Our target is a bacterial transcriptional regulator, or possibly just one domain of it.

Target sequence: MINAETRREVLSRLKRIEGQVQGIQRMVAEDKYCVDILLQVSAVKGALEQVSKRLLGQHIESCVAEAFTAGDDRERERKIEELLEVFSRFGRTGR

The site is largely helical and runs from the target's Glu49 to Gly91. It offers hydrophobic side chains such as Leu56, Ile80, Leu84 and Phe87, alongside charged ones such as Lys53, Glu61 and Arg76.

We start from this 80-residue minibinder: DAAILLELIAAIFRQLMSSNQSLAEAVYAAGRELGISEADTERAIRRMRRHGIDLDGEGDDDDDFENLARILRVLRELLR

Computed backbone of the complex, before any changes:
Amino acid sequence: MINAETRREVLSRLKRIEGQVQGIQRMVAEDKYCVDILLQVSAVKGALEQVSKRLLGQHIESCVAEAFTAGDDRERERKIEELLEVFSRFGRTGR
Amino acid sequence: DAAILLELIAAIFRQLMSSNQSLAEAVYAAGRELGISEADTERAIRRMRRHGIDLDGEGDDDDDFENLARILRVLRELLR
């Protein structure tokens, strides 16, 4: 579950990204130099990666909070397995 | 202890997201944040290197996540 602070920040970043994508659309429509377009695409990819990292960071903090309130080591181990799977997936598929 | 492991991995992740530093630097900073002795942190780093984890590389975020997974596995074995 996303807390209110993270939601605001992510939505704000996504709104900026939306404007950047609209700018890329105009550059393509106006036949701008392709390298300039590629640089803008690269910036959007970087911005989206920052959104992903923010969401993952909040997820990790939630796992920590739950571990401190859990009385069951099996539940804590399940959270560790979940993080291992998430890290592996982002390490390979998030490219 | 699983709770300490989760707290440590969260601290390492926070360090990597807050600055452009090597994974080794992030591990040391996380240890300081949590009050772990430098000697214990150094022992953990040596164990990670023995398992083939490249702690001195900078840059590629995909490598960082893969290395975080490896770090979590090593620390889990140490704390079981």

Every structure and binding outcome here is predicted by a model, and none is measured. Swaps are always in the binder, and each variant is compared with the parent, the best design so far. Our first parent has no reliable placement on the target.

## Variant 1

L5R in the first helix and D62P in a loop are predicted to impair binding. One puts charge in place of a hydrophobic side chain, and the other stiffens the backbone. Neither design docks convincingly, so we have no contacts to interpret, and we keep the parent.

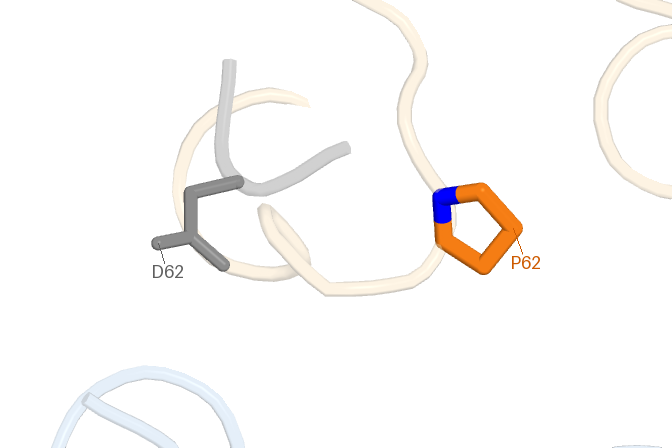
D62P, with the old binder overlaid on the new pose and no target residue near enough to draw; close-ups show old side chains in gray, new in orange and target residues in blue. Dashes in these pictures mark polar contacts in a single prediction; the discussion ignores those that don't recur across predictions.

## Variant 2

Next come I9F in the first helix and F65V and L72V in the fourth, which together are predicted to impair binding. All remain hydrophobic, though valine is smaller and less comfortable in a helix. The placement stays uncertain, and we drop them.

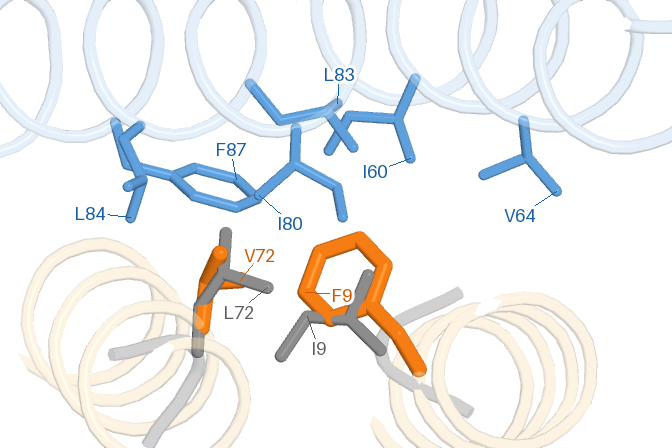
L72V and I9F near the target's Ile60, Val64, Ile80, Leu83, Leu84 and Phe87.

## Variant 3

With R14Q in the first helix, D61E in a loop and L68K in the fourth helix, predicted binding is again weaker. Burying a lysine where leucine sat could be costly, but without a settled pose that is a guess. The parent stays.

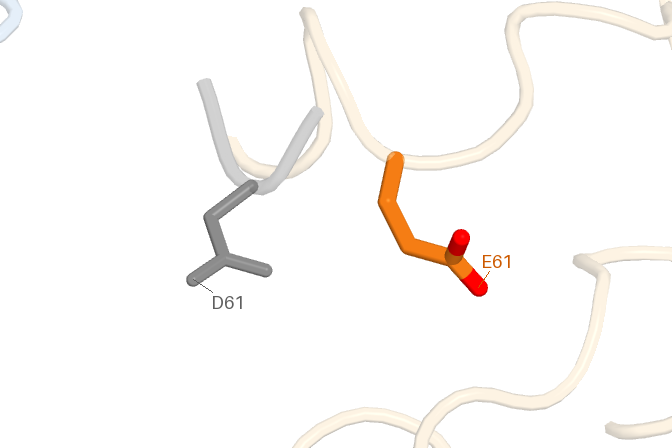
D61E, with the old binder overlaid on the new pose and no target residue within drawing range.

## Variant 4

I9L alone is predicted to impair binding. It merely moves a branch on a first-helix side chain, and there are no trustworthy contacts to explain the result. We keep isoleucine.

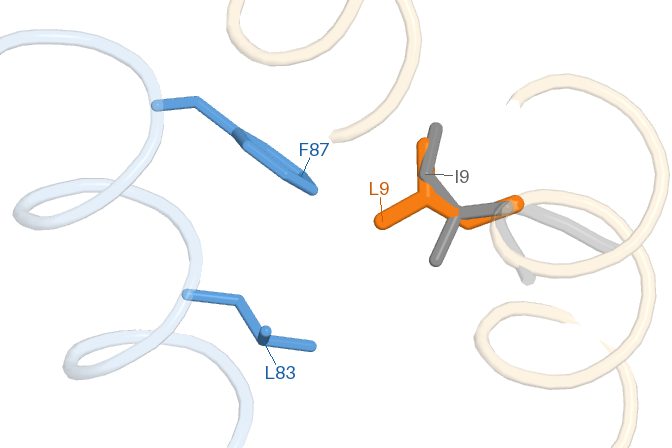
I9L beside the target's Leu83 and Phe87.

## Variant 5

R14M and L68R are predicted to impair binding as a pair. The first helix loses a positive charge and the fourth gains one. The model still cannot place the binder, and we leave both behind.

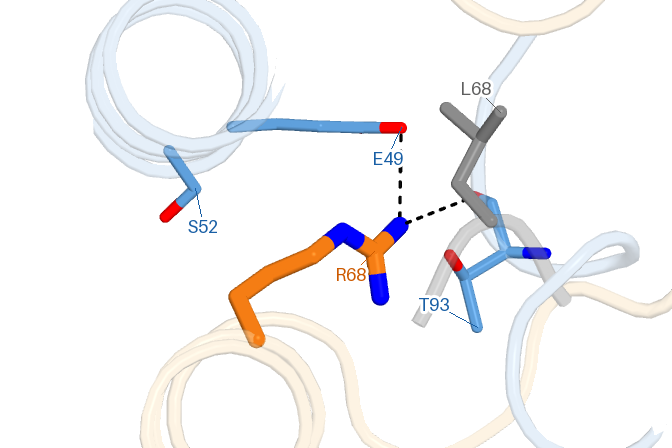
L68R near the target's Glu49, Ser52 and Thr93, with the old binder overlaid on the new pose.

## Variant 6

For F13A and R76N, the prediction is impaired binding. They strip a ring from the first helix and a charge from the fourth. With docking unresolved, we cannot separate their effects, and we keep neither.

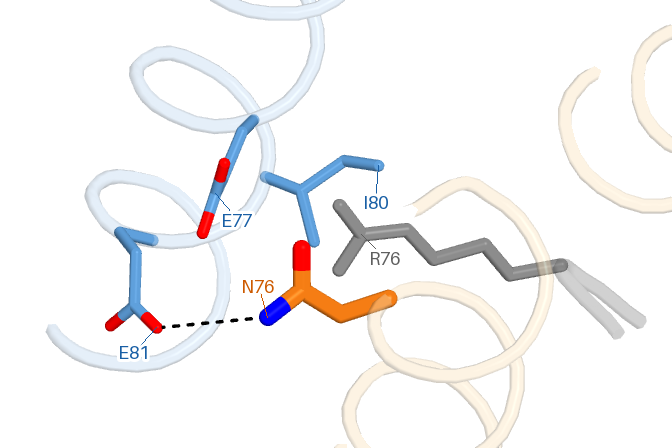
R76N near the target's Glu77, Ile80 and Glu81.

## Variant 7

F13Y is predicted to improve binding. Where the parent has no dependable pose, this first-helix tyrosine lies against the target's Leu56, Gly57 and Ile60 and hydrogen-bonds to the backbone of its Lys53. The only addition is a hydroxyl, which plausibly fixes the ring in place while glycine leaves it room. This becomes the parent.

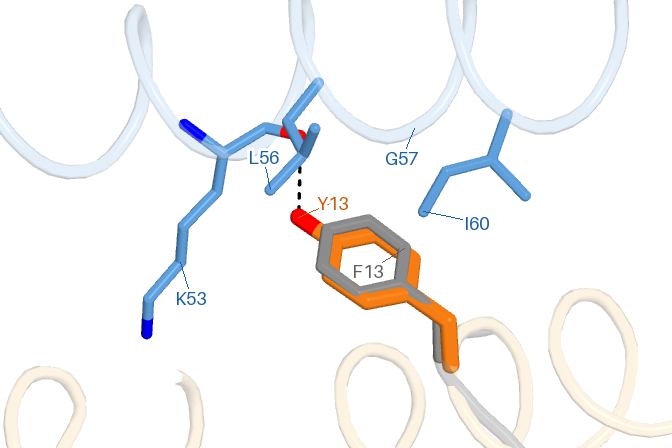
F13Y with the target's Lys53, Leu56, Gly57 and Ile60.

## Variant 8

F65Y, in the fourth helix, leaves predicted binding about the same. Phenylalanine rests on the target's Leu56 and Phe90, and tyrosine also reaches Phe87. Either ring seems to suit this hydrophobic patch, and the parent is unchanged.

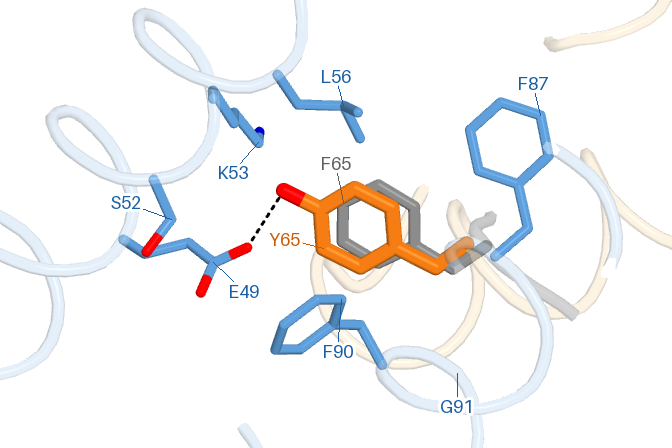
F65Y among target residues including Glu49, Leu56, Phe87 and Phe90.

## Variant 9

A3E makes no appreciable difference to predicted binding. Alanine, early in the first helix, only grazes the target's Arg76, whereas glutamate forms a salt bridge with it and touches Ala67. Such an ion pair may barely repay the water it displaces. We keep alanine.

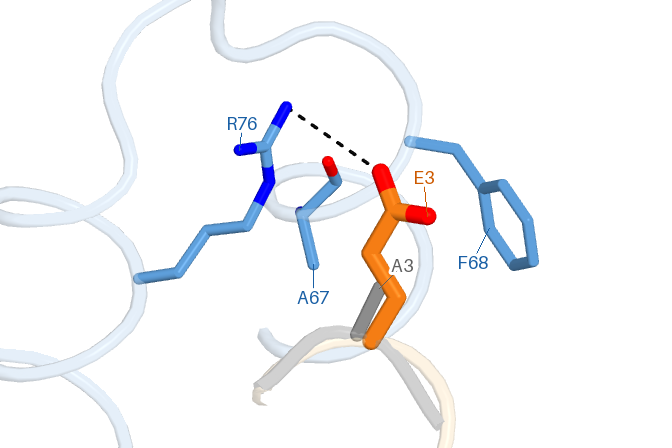
A3E near the target's Ala67, Phe68 and Arg76.

## Variant 10

I53V in a loop, with D64F and F65Y in the fourth helix, is predicted to improve binding. Binder position 53 makes no lasting target contact either way. Phe64, unlike the aspartate, leans on the target's Lys53, whose long hydrocarbon stem suits a ring. Tyr65 again adds Phe87 to its target contacts, and the backbone of binder Gly59 gains a hydrogen bond to Lys53.

Since F65Y alone is neutral, Phe64 is a plausible contributor, though it is not isolated here. All three go forward.

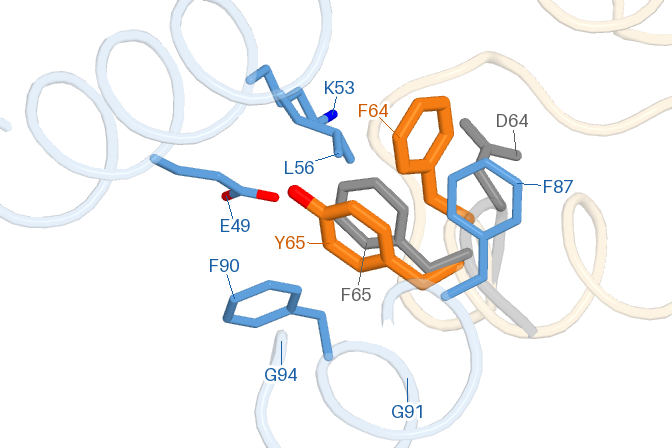
F65Y and D64F with target residues including Glu49, Lys53, Leu56, Phe87 and Phe90.

## Variant 11

A69E, in the fourth helix, is predicted to improve binding. Alanine just brushes the target's Leu84, Phe87 and Ser88, while glutamate reaches firmly onto Ser88. Elsewhere, binder Asp60 gains a salt bridge with the target's Lys53, so the benefit may be partly indirect. We adopt it.

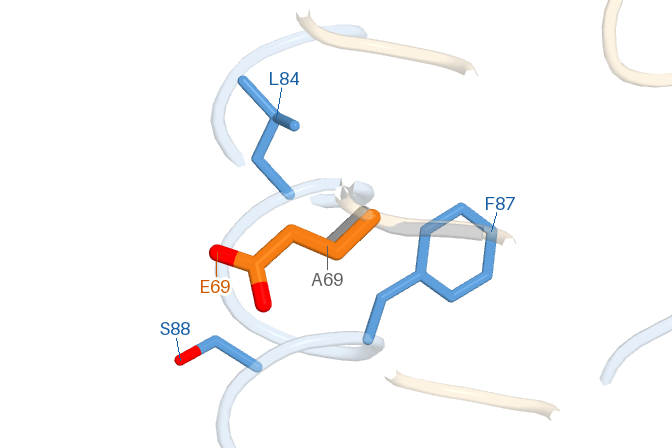
A69E beside the target's Leu84, Phe87 and Ser88.

## Variant 12

L5Y and L72Q are predicted to impair binding severely. In the parent, first-helix Leu5 covers the target's Ile80, and fourth-helix Leu72 sits against its Leu83, Leu84 and Phe87. Now the binder has no reliable pose. Extra bulk at one position or polarity at the other could be responsible, and we discard both.

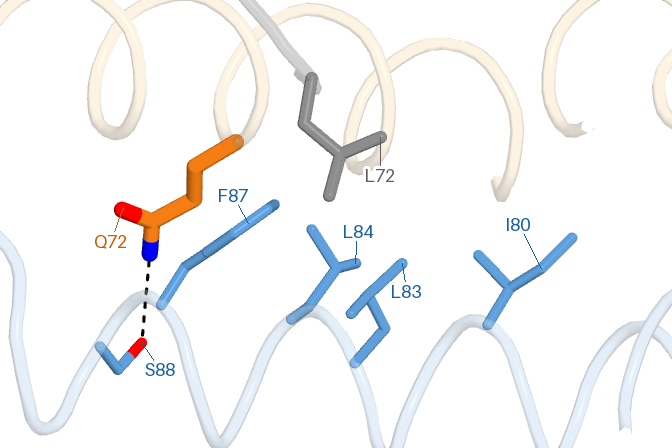
L72Q facing the target's Ile80, Leu83, Leu84, Phe87 and Ser88.

## Variant 13

With F64S, the model predicts impaired binding. Serine gives up the ring's contact with the target's Lys53, and neighboring binder Tyr65 loses a hydrogen bond to the target's Glu49. This single swap suggests that the ring both covers the lysine and steadies its neighbor. Phe64 stays.

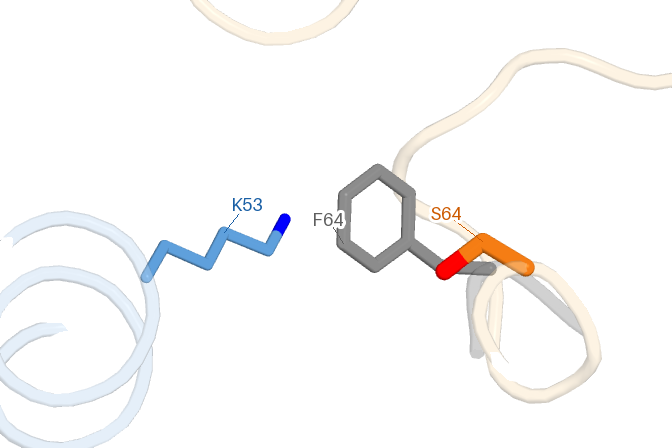
F64S next to the target's Lys53.

## Variant 14

L72E and R73A, both in the fourth helix, are predicted to impair binding sharply. Glutamate leaves leucine's hydrophobic patch to hydrogen-bond with the target's Ser88, and alanine loses arginine's contact with the target's Leu84.

The binder shifts. Its Phe64 picks up the target's Glu49 and Ser52, but its Tyr65 lets go of Glu49 and Leu56, and its Asp60 salt bridge breaks. A charge probably fits that patch poorly, although R73A may share the cost. We keep the parent.

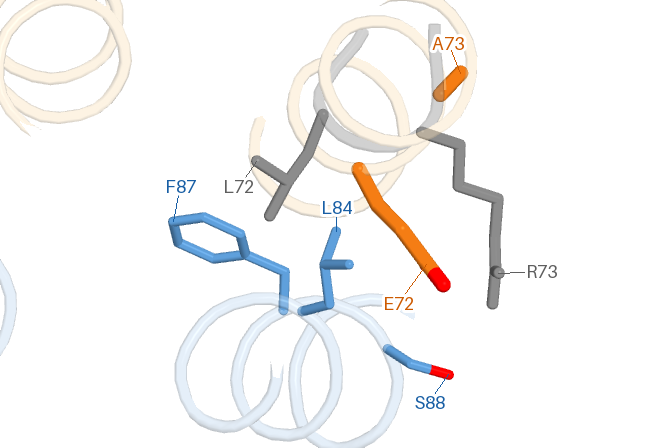
L72E and R73A near the target's Leu84, Phe87 and Ser88, with the old binder overlaid on the new pose.

## Variant 15

L5V in the first helix and E66D in the fourth are predicted to improve binding. Both shorten a side chain. Valine keeps leucine's contact with the target's Ile80. Aspartate settles against the target's Gly91, which glutamate scarcely meets, and hydrogen-bonds to the backbone of its Arg92.

A closer fit may outweigh the loss of the salt bridge between binder Asp60 and target Lys53. We carry both forward without knowing which matters more.

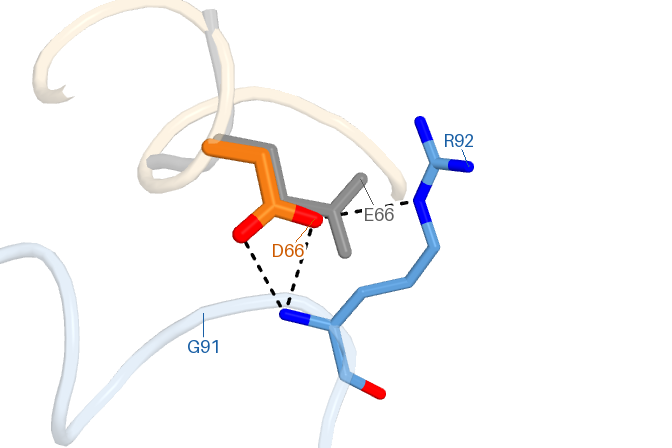
E66D with the target's Gly91 and Arg92.

## Variant 16

For A3Y and L72W, we see a large predicted loss of binding. Tyrosine trades alanine's faint contact with the target's Arg76 for Ala67 and Phe68. Tryptophan touches the same target residues as leucine: Ile80, Leu83, Leu84 and Phe87.

Along the binder's first helix, however, Ala2 loses the target's Arg76, Val5 loses Ile80, and Leu6 moves from Lys79 to Cys63 and Val64. Either large ring might be pushing that helix aside. Neither is kept.

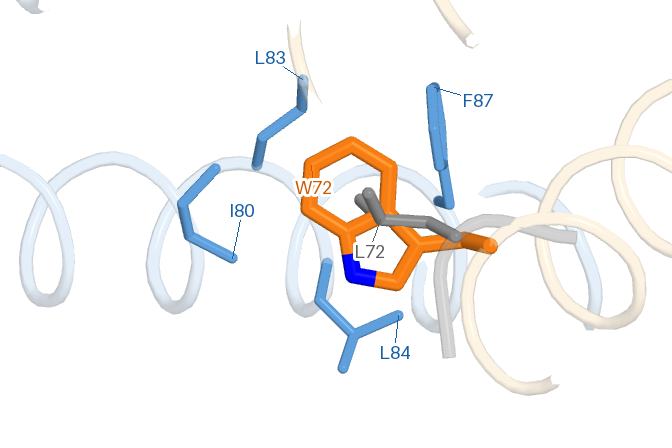
L72W against the target's Ile80, Leu83, Leu84 and Phe87.

## Variant 17

L6V and E69Q are predicted to impair binding greatly. The parent's Leu6 contacts the target's Lys79 and Ile80, and its Glu69 contacts Phe87 and Ser88. After these swaps, the model can no longer dock the binder with confidence. Shorter reach in the first helix or lost charge in the fourth could explain it. The parent stands.

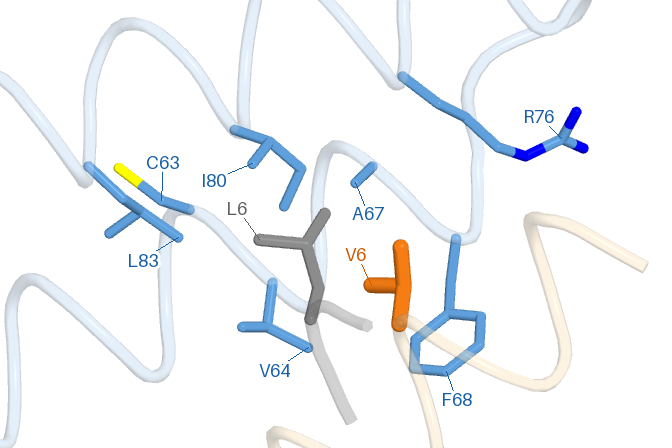
L6V among target residues including Val64, Ala67, Ile80 and Leu83.

## Variant 18

A2P and A3L, at the start of the first helix, are predicted to improve binding. Proline keeps alanine's contact with the target's Arg76 and adds Asp73, and it is generally well tolerated in a helix's first turn. Leucine turns a glancing touch on Arg76 into packing against the target's Ala67, Phe68 and Arg76. It may fill this corner without crowding it, though the swaps share the credit. We keep both.

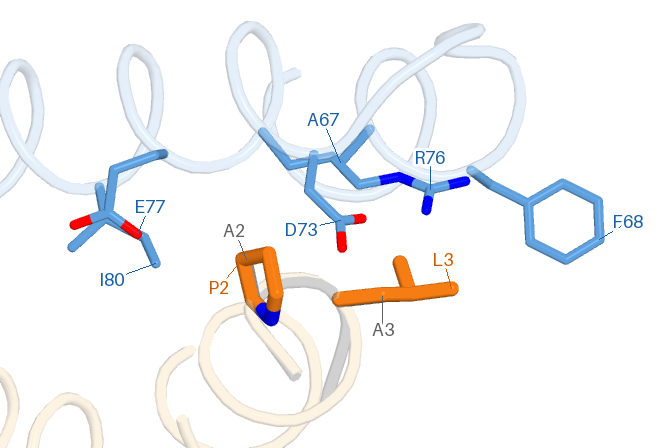
A2P and A3L with target residues including Ala67, Phe68, Asp73 and Arg76.

## What this target wants

That last variant is our best design, with a confidently modelled interface and far better predicted binding than the start. It carries A2P, A3L, L5V, F13Y, I53V, D64F, F65Y, E66D and A69E.

Final sequence: DPLIVLELIAAIYRQLMSSNQSLAEAVYAAGRELGISEADTERAIRRMRRHGVDLDGEGDDDDFYDNLERILRVLRELLR

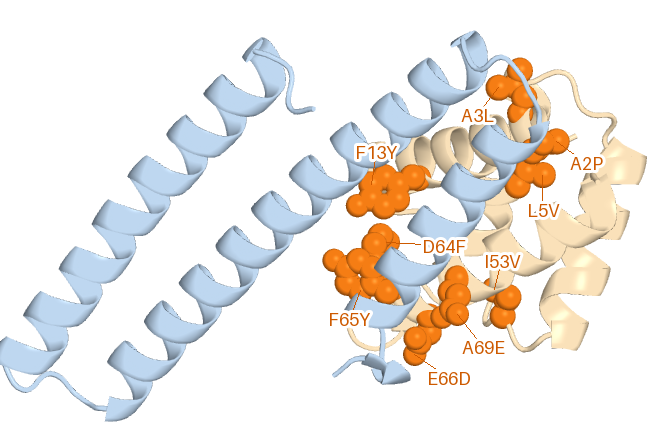
The final complex, with the target in pale blue, the binder in pale orange and side chains that differ from the start as orange spheres.

The predictions favor two binder helices laid against the target's hydrophobic surface. On the first, they favor Tyr13, whose ring covers the target's Leu56, Gly57 and Ile60 while its hydroxyl can bond to the backbone. Modest hydrophobic side chains suit the rest: Pro2 and Leu3 around the target's Arg76, Val5 and Leu6 on its Ile80, and Ile9 on its Phe87.

On the fourth helix, they favor a ring at 64 against the target's Lys53, another at 65 on its Leu56 and Phe90, and leucines at 68 and 72 around its Phe87. Acidic residues at 66 and 69 suit the edge by the target's Gly91 and Ser88. Salt bridges border this core, from binder Arg14 to target Glu61, binder Asp61 to target Lys53, and binder Arg76 to target Glu77 and Glu81.

The predictions argue against serine at binder position 64 and leucine at 9. They also disfavor polar, charged or bulky replacements for Leu72, large rings at 3 or 5, and shortening Leu6, though those swaps all come paired with others. And an added contact, even a salt bridge, does not always improve predicted binding.